The target was a DUF503 domain-containing protein from a Poribacteria bacterium, possibly a single domain of the full protein.

Target sequence: MVVGICTLYLVLPSGSSLKEKRQVVNSIRDRIKSRYNVSIAEVDNHNSIRQITIGIACVSNSLGHARKIMSNIIEFVGQNYIYETFDYEVEII

Starting nanobody, numbered sequentially along the chain: QVQLQESGGGLVQAGGSLRLSCAVSGIIFSTYQLYWYRQAPGKQRELVAIIFSDGKIIYADSAKGRFTISRDNTKNTVYLQMDNLKPEDTAVYYCNASRKHTPYWGQGTQVTVSS

The two are predicted to dock like this:
């Protein structure tokens, strides 16, 4: 049994509002949950207007499967959202 | 002290090519994500490409097929090869190095594409 862990870091463009940030966080969470069998939540920076930190976890029997899920999520977010910066960390336990 | 220095901009005719470079100091370069952005007059800054520390690359739609991002971790330098340039590619191009939420920006290099 392996556990895949992915942390996403986004900075929204300057001039964003807290309402716009919440819309982005909700969109990421809802669209990822609908596509992948993962647990997902905003895990830090809740009061920041521009900074988003999202945690994602999955259980798998395969390192390759867990890594592929996280790679697909990273590509999906990277291609489908407007941001100033986008970063991630992946760990398979 | 973190420093980012872009170079390689200039004036080029449509259909031509340019290669931008950004030399970075003051960070552990291999652990940072590297970006190219551009900003045309009167427009918002837009992403062009990202190359991550693990080698993953993301291109904006406007860059796909014409632009290539690369990095050389031995020279602490990120590159943007721009081919088949068009007048709409005219902008100030900025490099960025960031990790998590902390970005460092260069000062920009002007690219002008004449018809």
């Amino acid at each position: 049994m392996v556990v895949g862990i992915c942390t996403l870091y986004l900075v929204l463009p300057s001039g964003s509002s807290l309402k716009e940030k919440r819309q982005v966080v909700n969109s990421i969470r809802d669209r990822i949950k609908s596509r992948y069998n993962v647990s997902i939540a905003e895990v830090d920076n809740h009061n920041s207007i521009r900074q988003i930190t999202i945690g994602i976890a999955c259980v798998s029997n395969s390192l390759g499967h867990a890594r592929k899920i996280m790679s697909n999520i990273i590509e999906f977010v990277g291609q489908n959202y407007i941001y100033e910066t986008f970063d991630y960390e992946v760990e398979i336990i | 002290q973190v420093q980012l220095q872009e170079s390689g901009g200039g004036l080029v005719q449509a259909g031509g090519s340019l290669r931008l470079s950004c030399a970075v100091s003051g960070i552990i370069f291999s652990t940072y994500q590297l970006y190219w952005y551009r900003q045309a007059p009167g427009k918002q800054r837009e992403l062009v490409a990202i190359i991550f520390s693990d080698g993953k690359i993301i291109y904006a739609d406007s860059a796909k097929g014409r632009f290539t991002i690369s990095r050389d971790n031995t020279k602490n330098t990120v590159y943007l090869q721009m081919d088949n340039l068009k007048p709409e590619d005219t902008a100030v191009y900025y490099c960025n190095a960031s990790r998590k939420h902390t970005p460092y920006w260069g000062q920009g290099t002007q690219v002008t594409v004449s018809s």

All structures were predicted, and every outcome rests on a computed assessment of their interfaces rather than on measurement.

The first trial changed Ile50 to Trp in the binder's CDR2, and predicted affinity decreased. Ile50 had rested against target Tyr83, whereas the indole reached Gly78 and Phe86 instead. Binder Ile58 lost its contacts with those same residues and met Glu75, which suggests that the larger ring displaced a neighbor. The starting design remained the baseline.

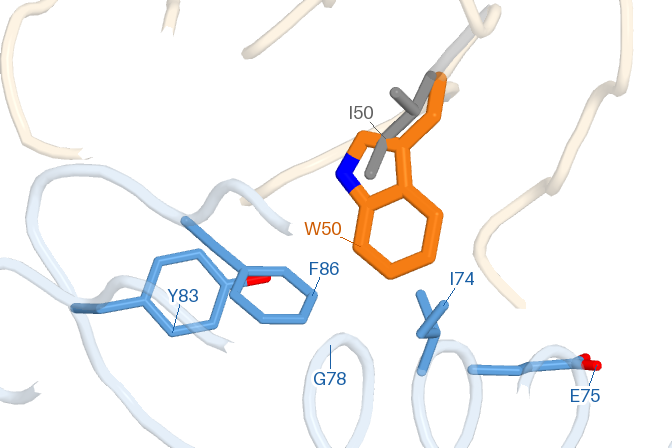
Ile50 to Trp near target Gly78, Tyr83 and Phe86, with the old binder laid onto the new pose, the old side chain gray, the new one orange and target residues blue. Dashes in these pictures mark polar contacts in a single prediction; a bond that most other predictions lack is treated as absent in the text.

Changing Arg99 to Ile in CDR3 was computed to be strongly unfavorable. The arginine had only grazed target Asp87, yet the variant could not be placed reliably on the target. So slight a contact does not explain the result, although a branched, nonpolar residue may have disturbed the loop.

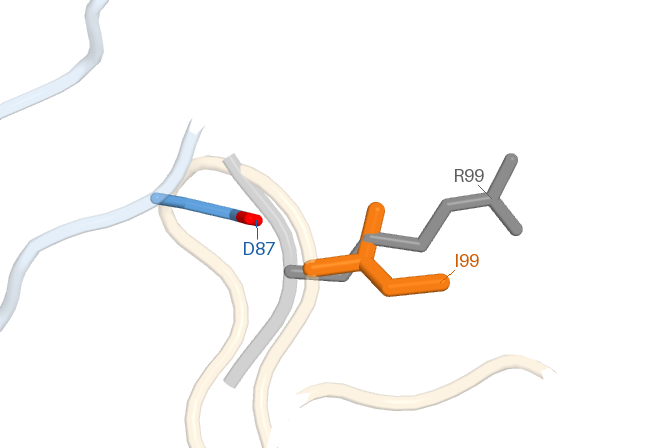
Arg99 to Ile, with target Asp87.

The next trial combined Arg99 to Lys with His101 to Phe, both in CDR3, and the modelled interface improved. Lys99 kept the positive charge and the marginal contact with target Asp87. Phe101 gave up the histidine's hydrogen bonds to Thr53 and the Ile52 backbone, but retained Tyr9, Val11 and Gln51 and added packing against Ile52. Binder Tyr37 stopped packing against target Glu84. A nonpolar ring plausibly suited the largely hydrophobic strand surface, but neither change was tested alone. Both entered the baseline.

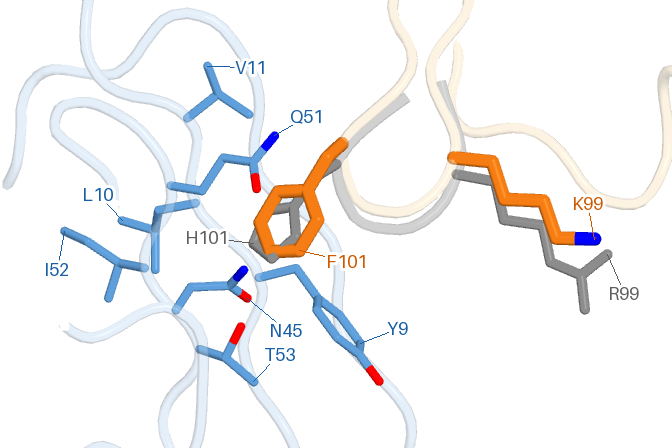
His101 to Phe and Arg99 to Lys, with target Tyr9, Val11, Gln51, Ile52 and Thr53.

Predicted affinity increased when Lys56 was changed to Arg in CDR2. The lysine had formed a salt bridge with target Glu75 and a hydrogen bond with Ser71, while lying against Ile74 and Tyr88. Arginine preserved these, added a hydrogen bond to Tyr88 and lay closer against Ser71. Its broad guanidinium group probably bridged the target's helix and strand more effectively, and Arg56 was carried forward.

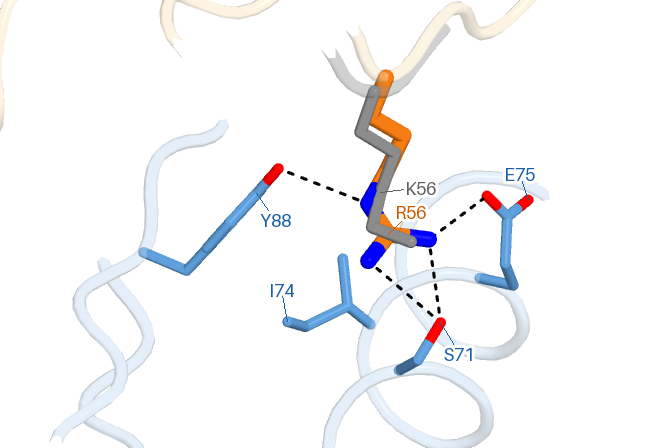
Lys56 to Arg, with target Ser71, Ile74, Glu75 and Tyr88.

Asp54 to Thr and Ile58 to Val, made together in CDR2, were heavily disfavored by the calculation. Thr54 reproduced the aspartate's hydrogen bond and packing with target Tyr88, though without its charge. The shorter Val58 still touched Gly78 but no longer reached Phe86. That lost hydrophobic contact is a possible cause, but the changes were not separated.

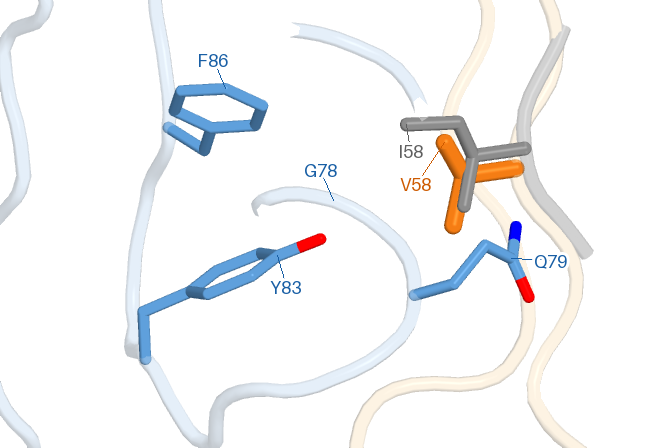
Ile58 to Val, with target Gly78, Gln79, Tyr83 and Phe86.

With Arg56 to Thr and Phe101 to Tyr, the modelled interface deteriorated sharply. Thr56 kept only a hydrogen bond to target Tyr88, losing the Glu75 salt bridge and the other helix contacts. Tyr101 formed hydrogen bonds to Asn45 and Thr53 but lost packing against Asn45 and Ile52. The new polar contacts apparently did not offset the losses, and the cost could not be assigned to either site.

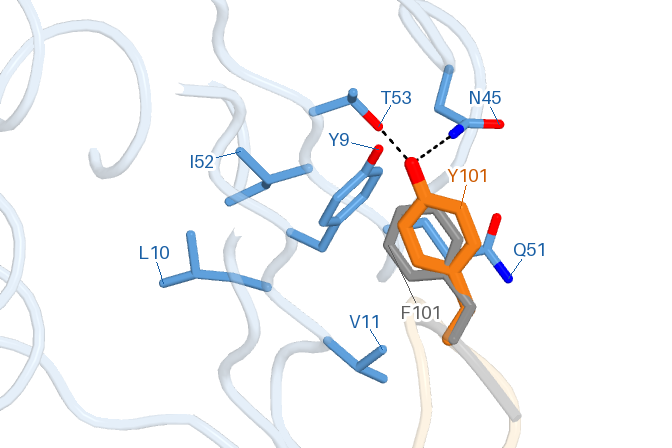
Phe101 to Tyr, with target Val11, Asn45, Ile52 and Thr53.

Changing Arg56 to Ser alone produced a large decrease in predicted affinity. Serine merely brushed target Tyr88 and made none of the arginine's contacts with Ser71, Ile74 or Glu75. A short, neutral side chain seemed unable to span the distance to the helix.

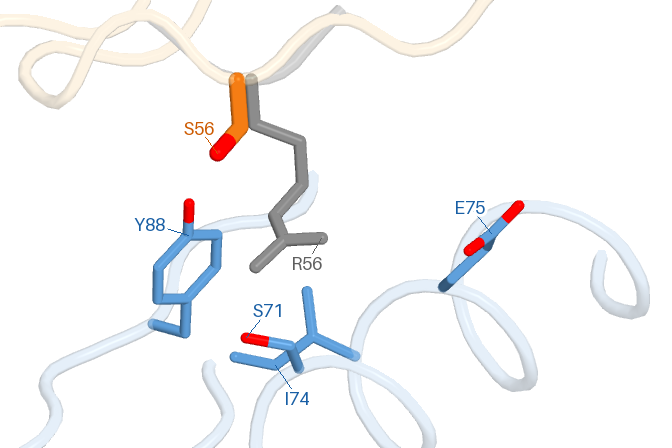
Arg56 to Ser, with target Ser71, Ile74, Glu75 and Tyr88.

The calculation strongly disfavored Ile58 to Gly. Removing the side chain abolished its packing against target Gly78 and Phe86. Binder Leu47 and Ile50 also lost contact with Tyr83, and the backbone of binder Tyr59 lost its hydrogen bond to Gln79. Ile58 therefore appeared to support a wider patch, perhaps by filling the space that a target glycine leaves on the helix surface.

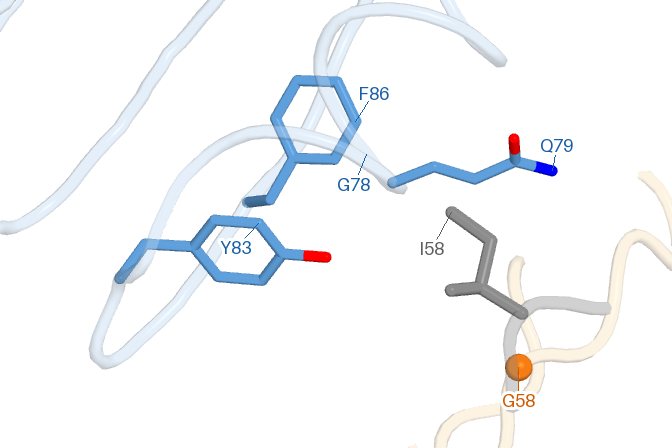
Ile58 to Gly, with target Gly78, Gln79, Tyr83 and Phe86.

Arg56 to Leu was computed to be unfavorable. Leucine lay against target Ile74, Glu75 and Tyr88, but could form neither the salt bridge nor the hydrogen bonds. The penalty was smaller than with serine, suggesting that nonpolar bulk supplied part of what arginine provided.

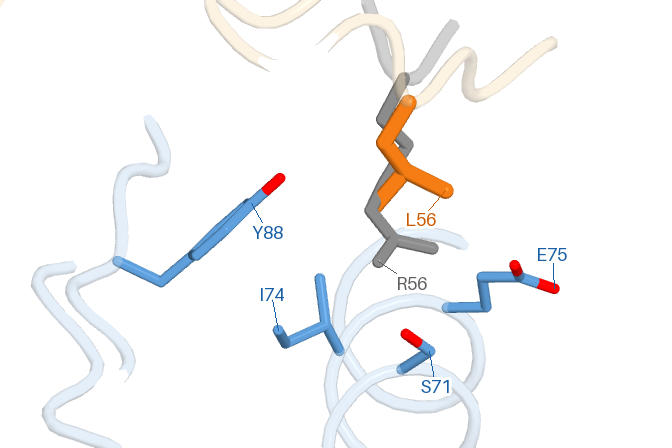
Arg56 to Leu, with target Ser71, Ile74, Glu75 and Tyr88.

Pairing Phe52 to His in CDR2 with Arg56 to Leu lowered predicted affinity relative to the baseline. His52 stayed against target Tyr88 and formed a hydrogen bond to the Phe86 backbone, but lost the phenylalanine's packing with Phe86. Leu56 touched only Glu75 and Tyr88, and binder Phe101 lost contact with Asn45. Because Leu56 had been disfavored alone, the histidine's own effect remained unclear.

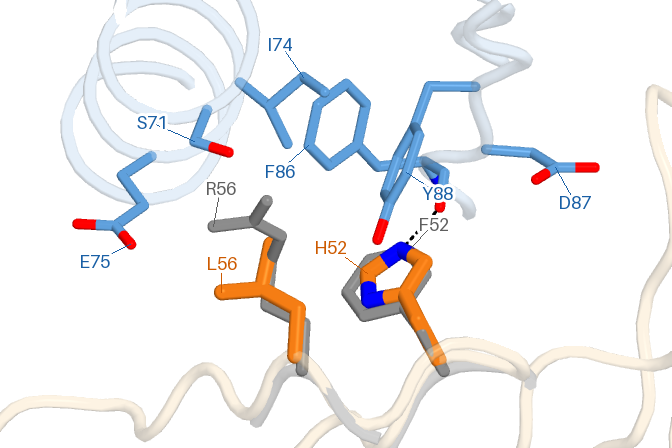
Phe52 to His and Arg56 to Leu, with target Ile74, Glu75, Phe86 and Tyr88.

The modelled interface deteriorated when Arg56 was changed to Tyr. Like leucine, the ring covered target Ile74, Glu75 and Tyr88, and its hydroxyl replaced none of the arginine's polar bonds. Size alone was apparently insufficient beside the acidic Glu75.

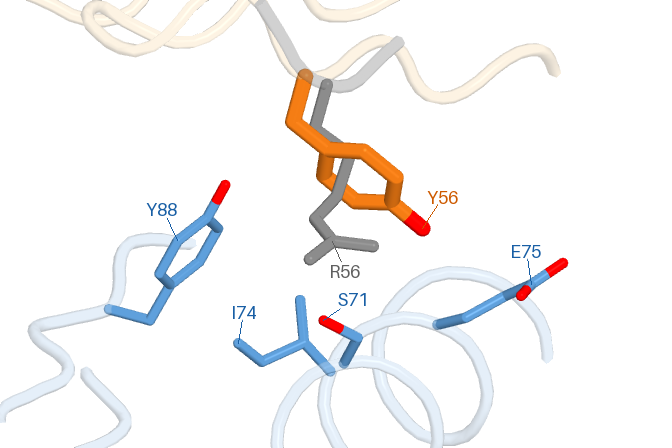
Arg56 to Tyr, with target Ser71, Ile74, Glu75 and Tyr88.

Phe52 to Tyr was favored by the calculation. The ring retained its packing against target Phe86 and Tyr88, and the residue gained a hydrogen bond to the Phe86 backbone. Elsewhere, binder Arg56 and Ser98 stopped packing against Ser71 and Thr85, respectively, and the Tyr59 backbone bond to Gln79 lapsed. Adding a hydroxyl without sacrificing aromatic contact probably outweighed these losses, and Tyr52 joined the baseline.

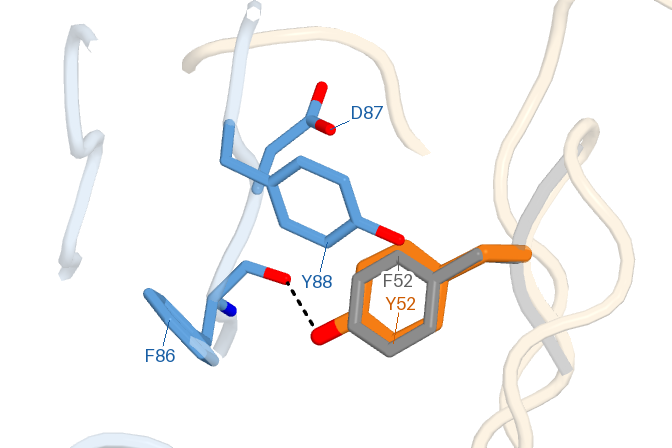
Phe52 to Tyr, with target Phe86, Asp87 and Tyr88.

Predicted affinity fell with Tyr52 to His and Ile58 to Arg. His52 contacted target Phe86 and Tyr88 but lacked the backbone hydrogen bond. Arg58 gained a salt bridge with Glu75 and hydrogen bonds to Tyr83 and the Gly78 backbone, while losing Phe86. Contacts from binder Leu47 to Tyr83, Arg56 to Tyr88 and Lys64 to Gln79 were also weakened or lost. The added polar bonds did not appear to compensate, although neither change could be blamed individually.

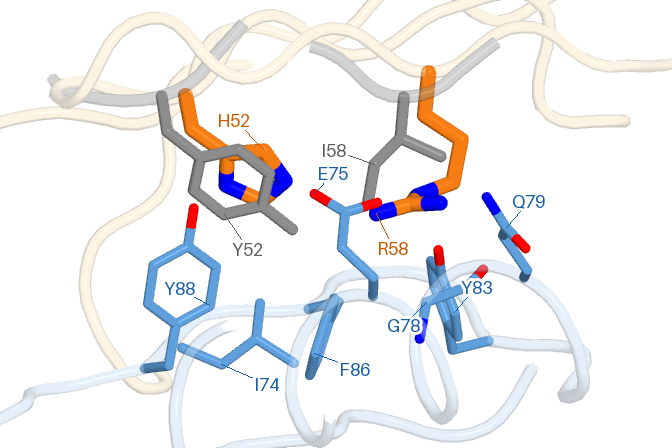
Tyr52 to His and Ile58 to Arg, with target Glu75, Gly78, Tyr83, Phe86 and Tyr88.

Changing Tyr35 to Val in CDR1 was computed to be unfavorable. The tyrosine had lain against target Thr85 and formed a hydrogen bond to the Phe86 backbone, whereas valine made no lasting contact, presumably for lack of reach. Binder Gln33 also lost its hydrogen bond to Asp87, while Arg56 regained packing against Ser71.

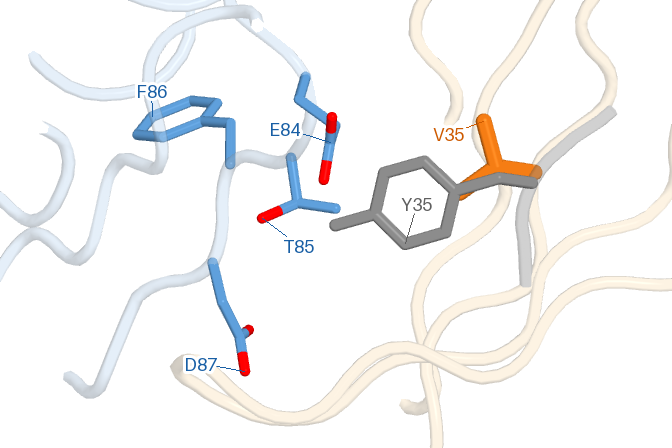
Tyr35 to Val, with target Thr85, Phe86 and Asp87.

Tyr35 to Gln caused a marked deterioration of the modelled interface. Glutamine scarcely reached target Thr85, and binder Gln33 switched its hydrogen bond from Asp87 to the Phe86 backbone. Added packing of Arg56 against Ser71 and Phe101 against Asn45 did not make up the loss. Both replacements pointed to a need for tyrosine's ring and hydroxyl, but the contacts did not explain why glutamine fared worse than valine.

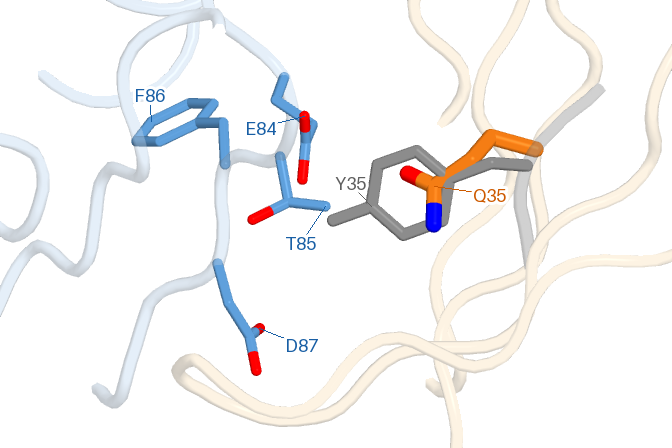
Tyr35 to Gln, with target Thr85, Phe86 and Asp87.

When Lys100 was changed to Met in CDR3, predicted affinity decreased greatly. The lysine had lain along target Tyr9, formed a salt bridge with Glu89 and bonded to Asp87 through its own backbone. The variant yielded no dependable binding arrangement. Since methionine is similar in length but neutral, the missing charge was the likely cause.

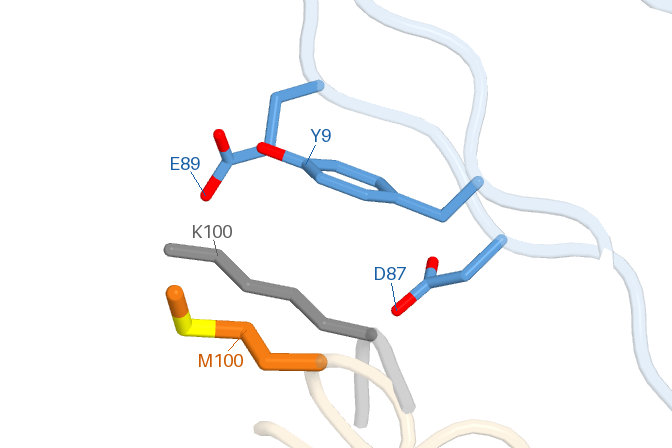
Lys100 to Met, with the variant laid onto the earlier design's pose beside target Tyr9, Asp87 and Glu89.

Tyr59 to Phe in CDR2 left predicted affinity essentially unchanged. Tyr59 had been only marginally in contact with target Gln79, and Phe59 formed a hydrogen bond to it through the binder backbone. The hydroxyl thus seemed dispensable, and the baseline kept Tyr59.

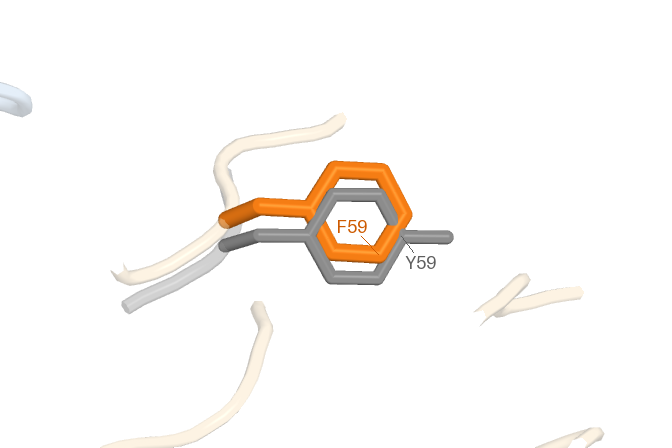
Tyr59 to Phe, with no target residue close enough to be drawn.

The combination of Arg56 to Leu and Phe101 to Trp was disfavored by the calculation. Leu56 again lacked the polar bonds to target Ser71, Glu75 and Tyr88, while Trp101 kept Tyr9, Val11 and Gln51 but lost Ile52. Binder Tyr59 and Ser98 recovered their contacts with Gln79 and Thr85. Leucine alone could have accounted for the outcome, leaving the tryptophan's effect unresolved.

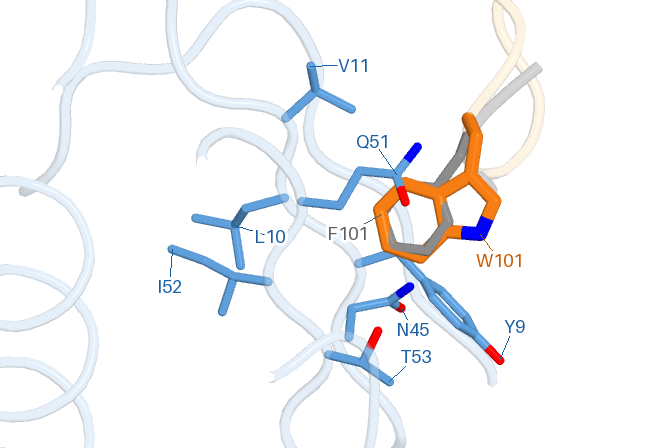
Phe101 to Trp, with target Tyr9, Val11, Gln51 and Ile52.

The best design overall carried Phe52 to Tyr, Lys56 to Arg, Arg99 to Lys and His101 to Phe. Its interface was confidently modelled, and its predicted affinity was far higher than that of the starting nanobody.

Final sequence: QVQLQESGGGLVQAGGSLRLSCAVSGIIFSTYQLYWYRQAPGKQRELVAIIYSDGRIIYADSAKGRFTISRDNTKNTVYLQMDNLKPEDTAVYYCNASKKFTPYWGQGTQVTVSS

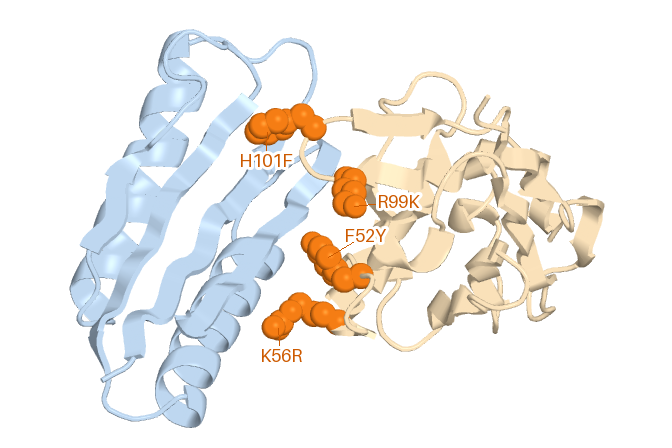
The final complex, with the target pale blue, the binder pale orange and the side chains that differ from the start as orange spheres.

Taken together, the predictions favored a binder that followed the target strand from Glu84 to Glu89 and also reached the adjacent helix. Tyrosines at binder positions 35 and 52 combined ring packing with hydrogen bonds to the Phe86 backbone, flanked by Gln33 at Asp87 and Asp54 at Tyr88. Long, positively charged side chains were preferred opposite the glutamates, with Arg56 at Glu75 and Lys100 at Glu89. Isoleucines at 50 and 58 suited the patch formed by target Gly78, Tyr83 and Phe86. Phe101 covered Tyr9, Val11 and Ile52, although it was favored only in combination with Lys99.

The calculations argued against neutral residues at 56 or 100, especially a short one at 56, and against isoleucine at 99, tryptophan at 50, shrinking Ile58 or replacing Tyr35 with a smaller residue. They favored modest substitutions that added an interaction while preserving the charge and packing already in place.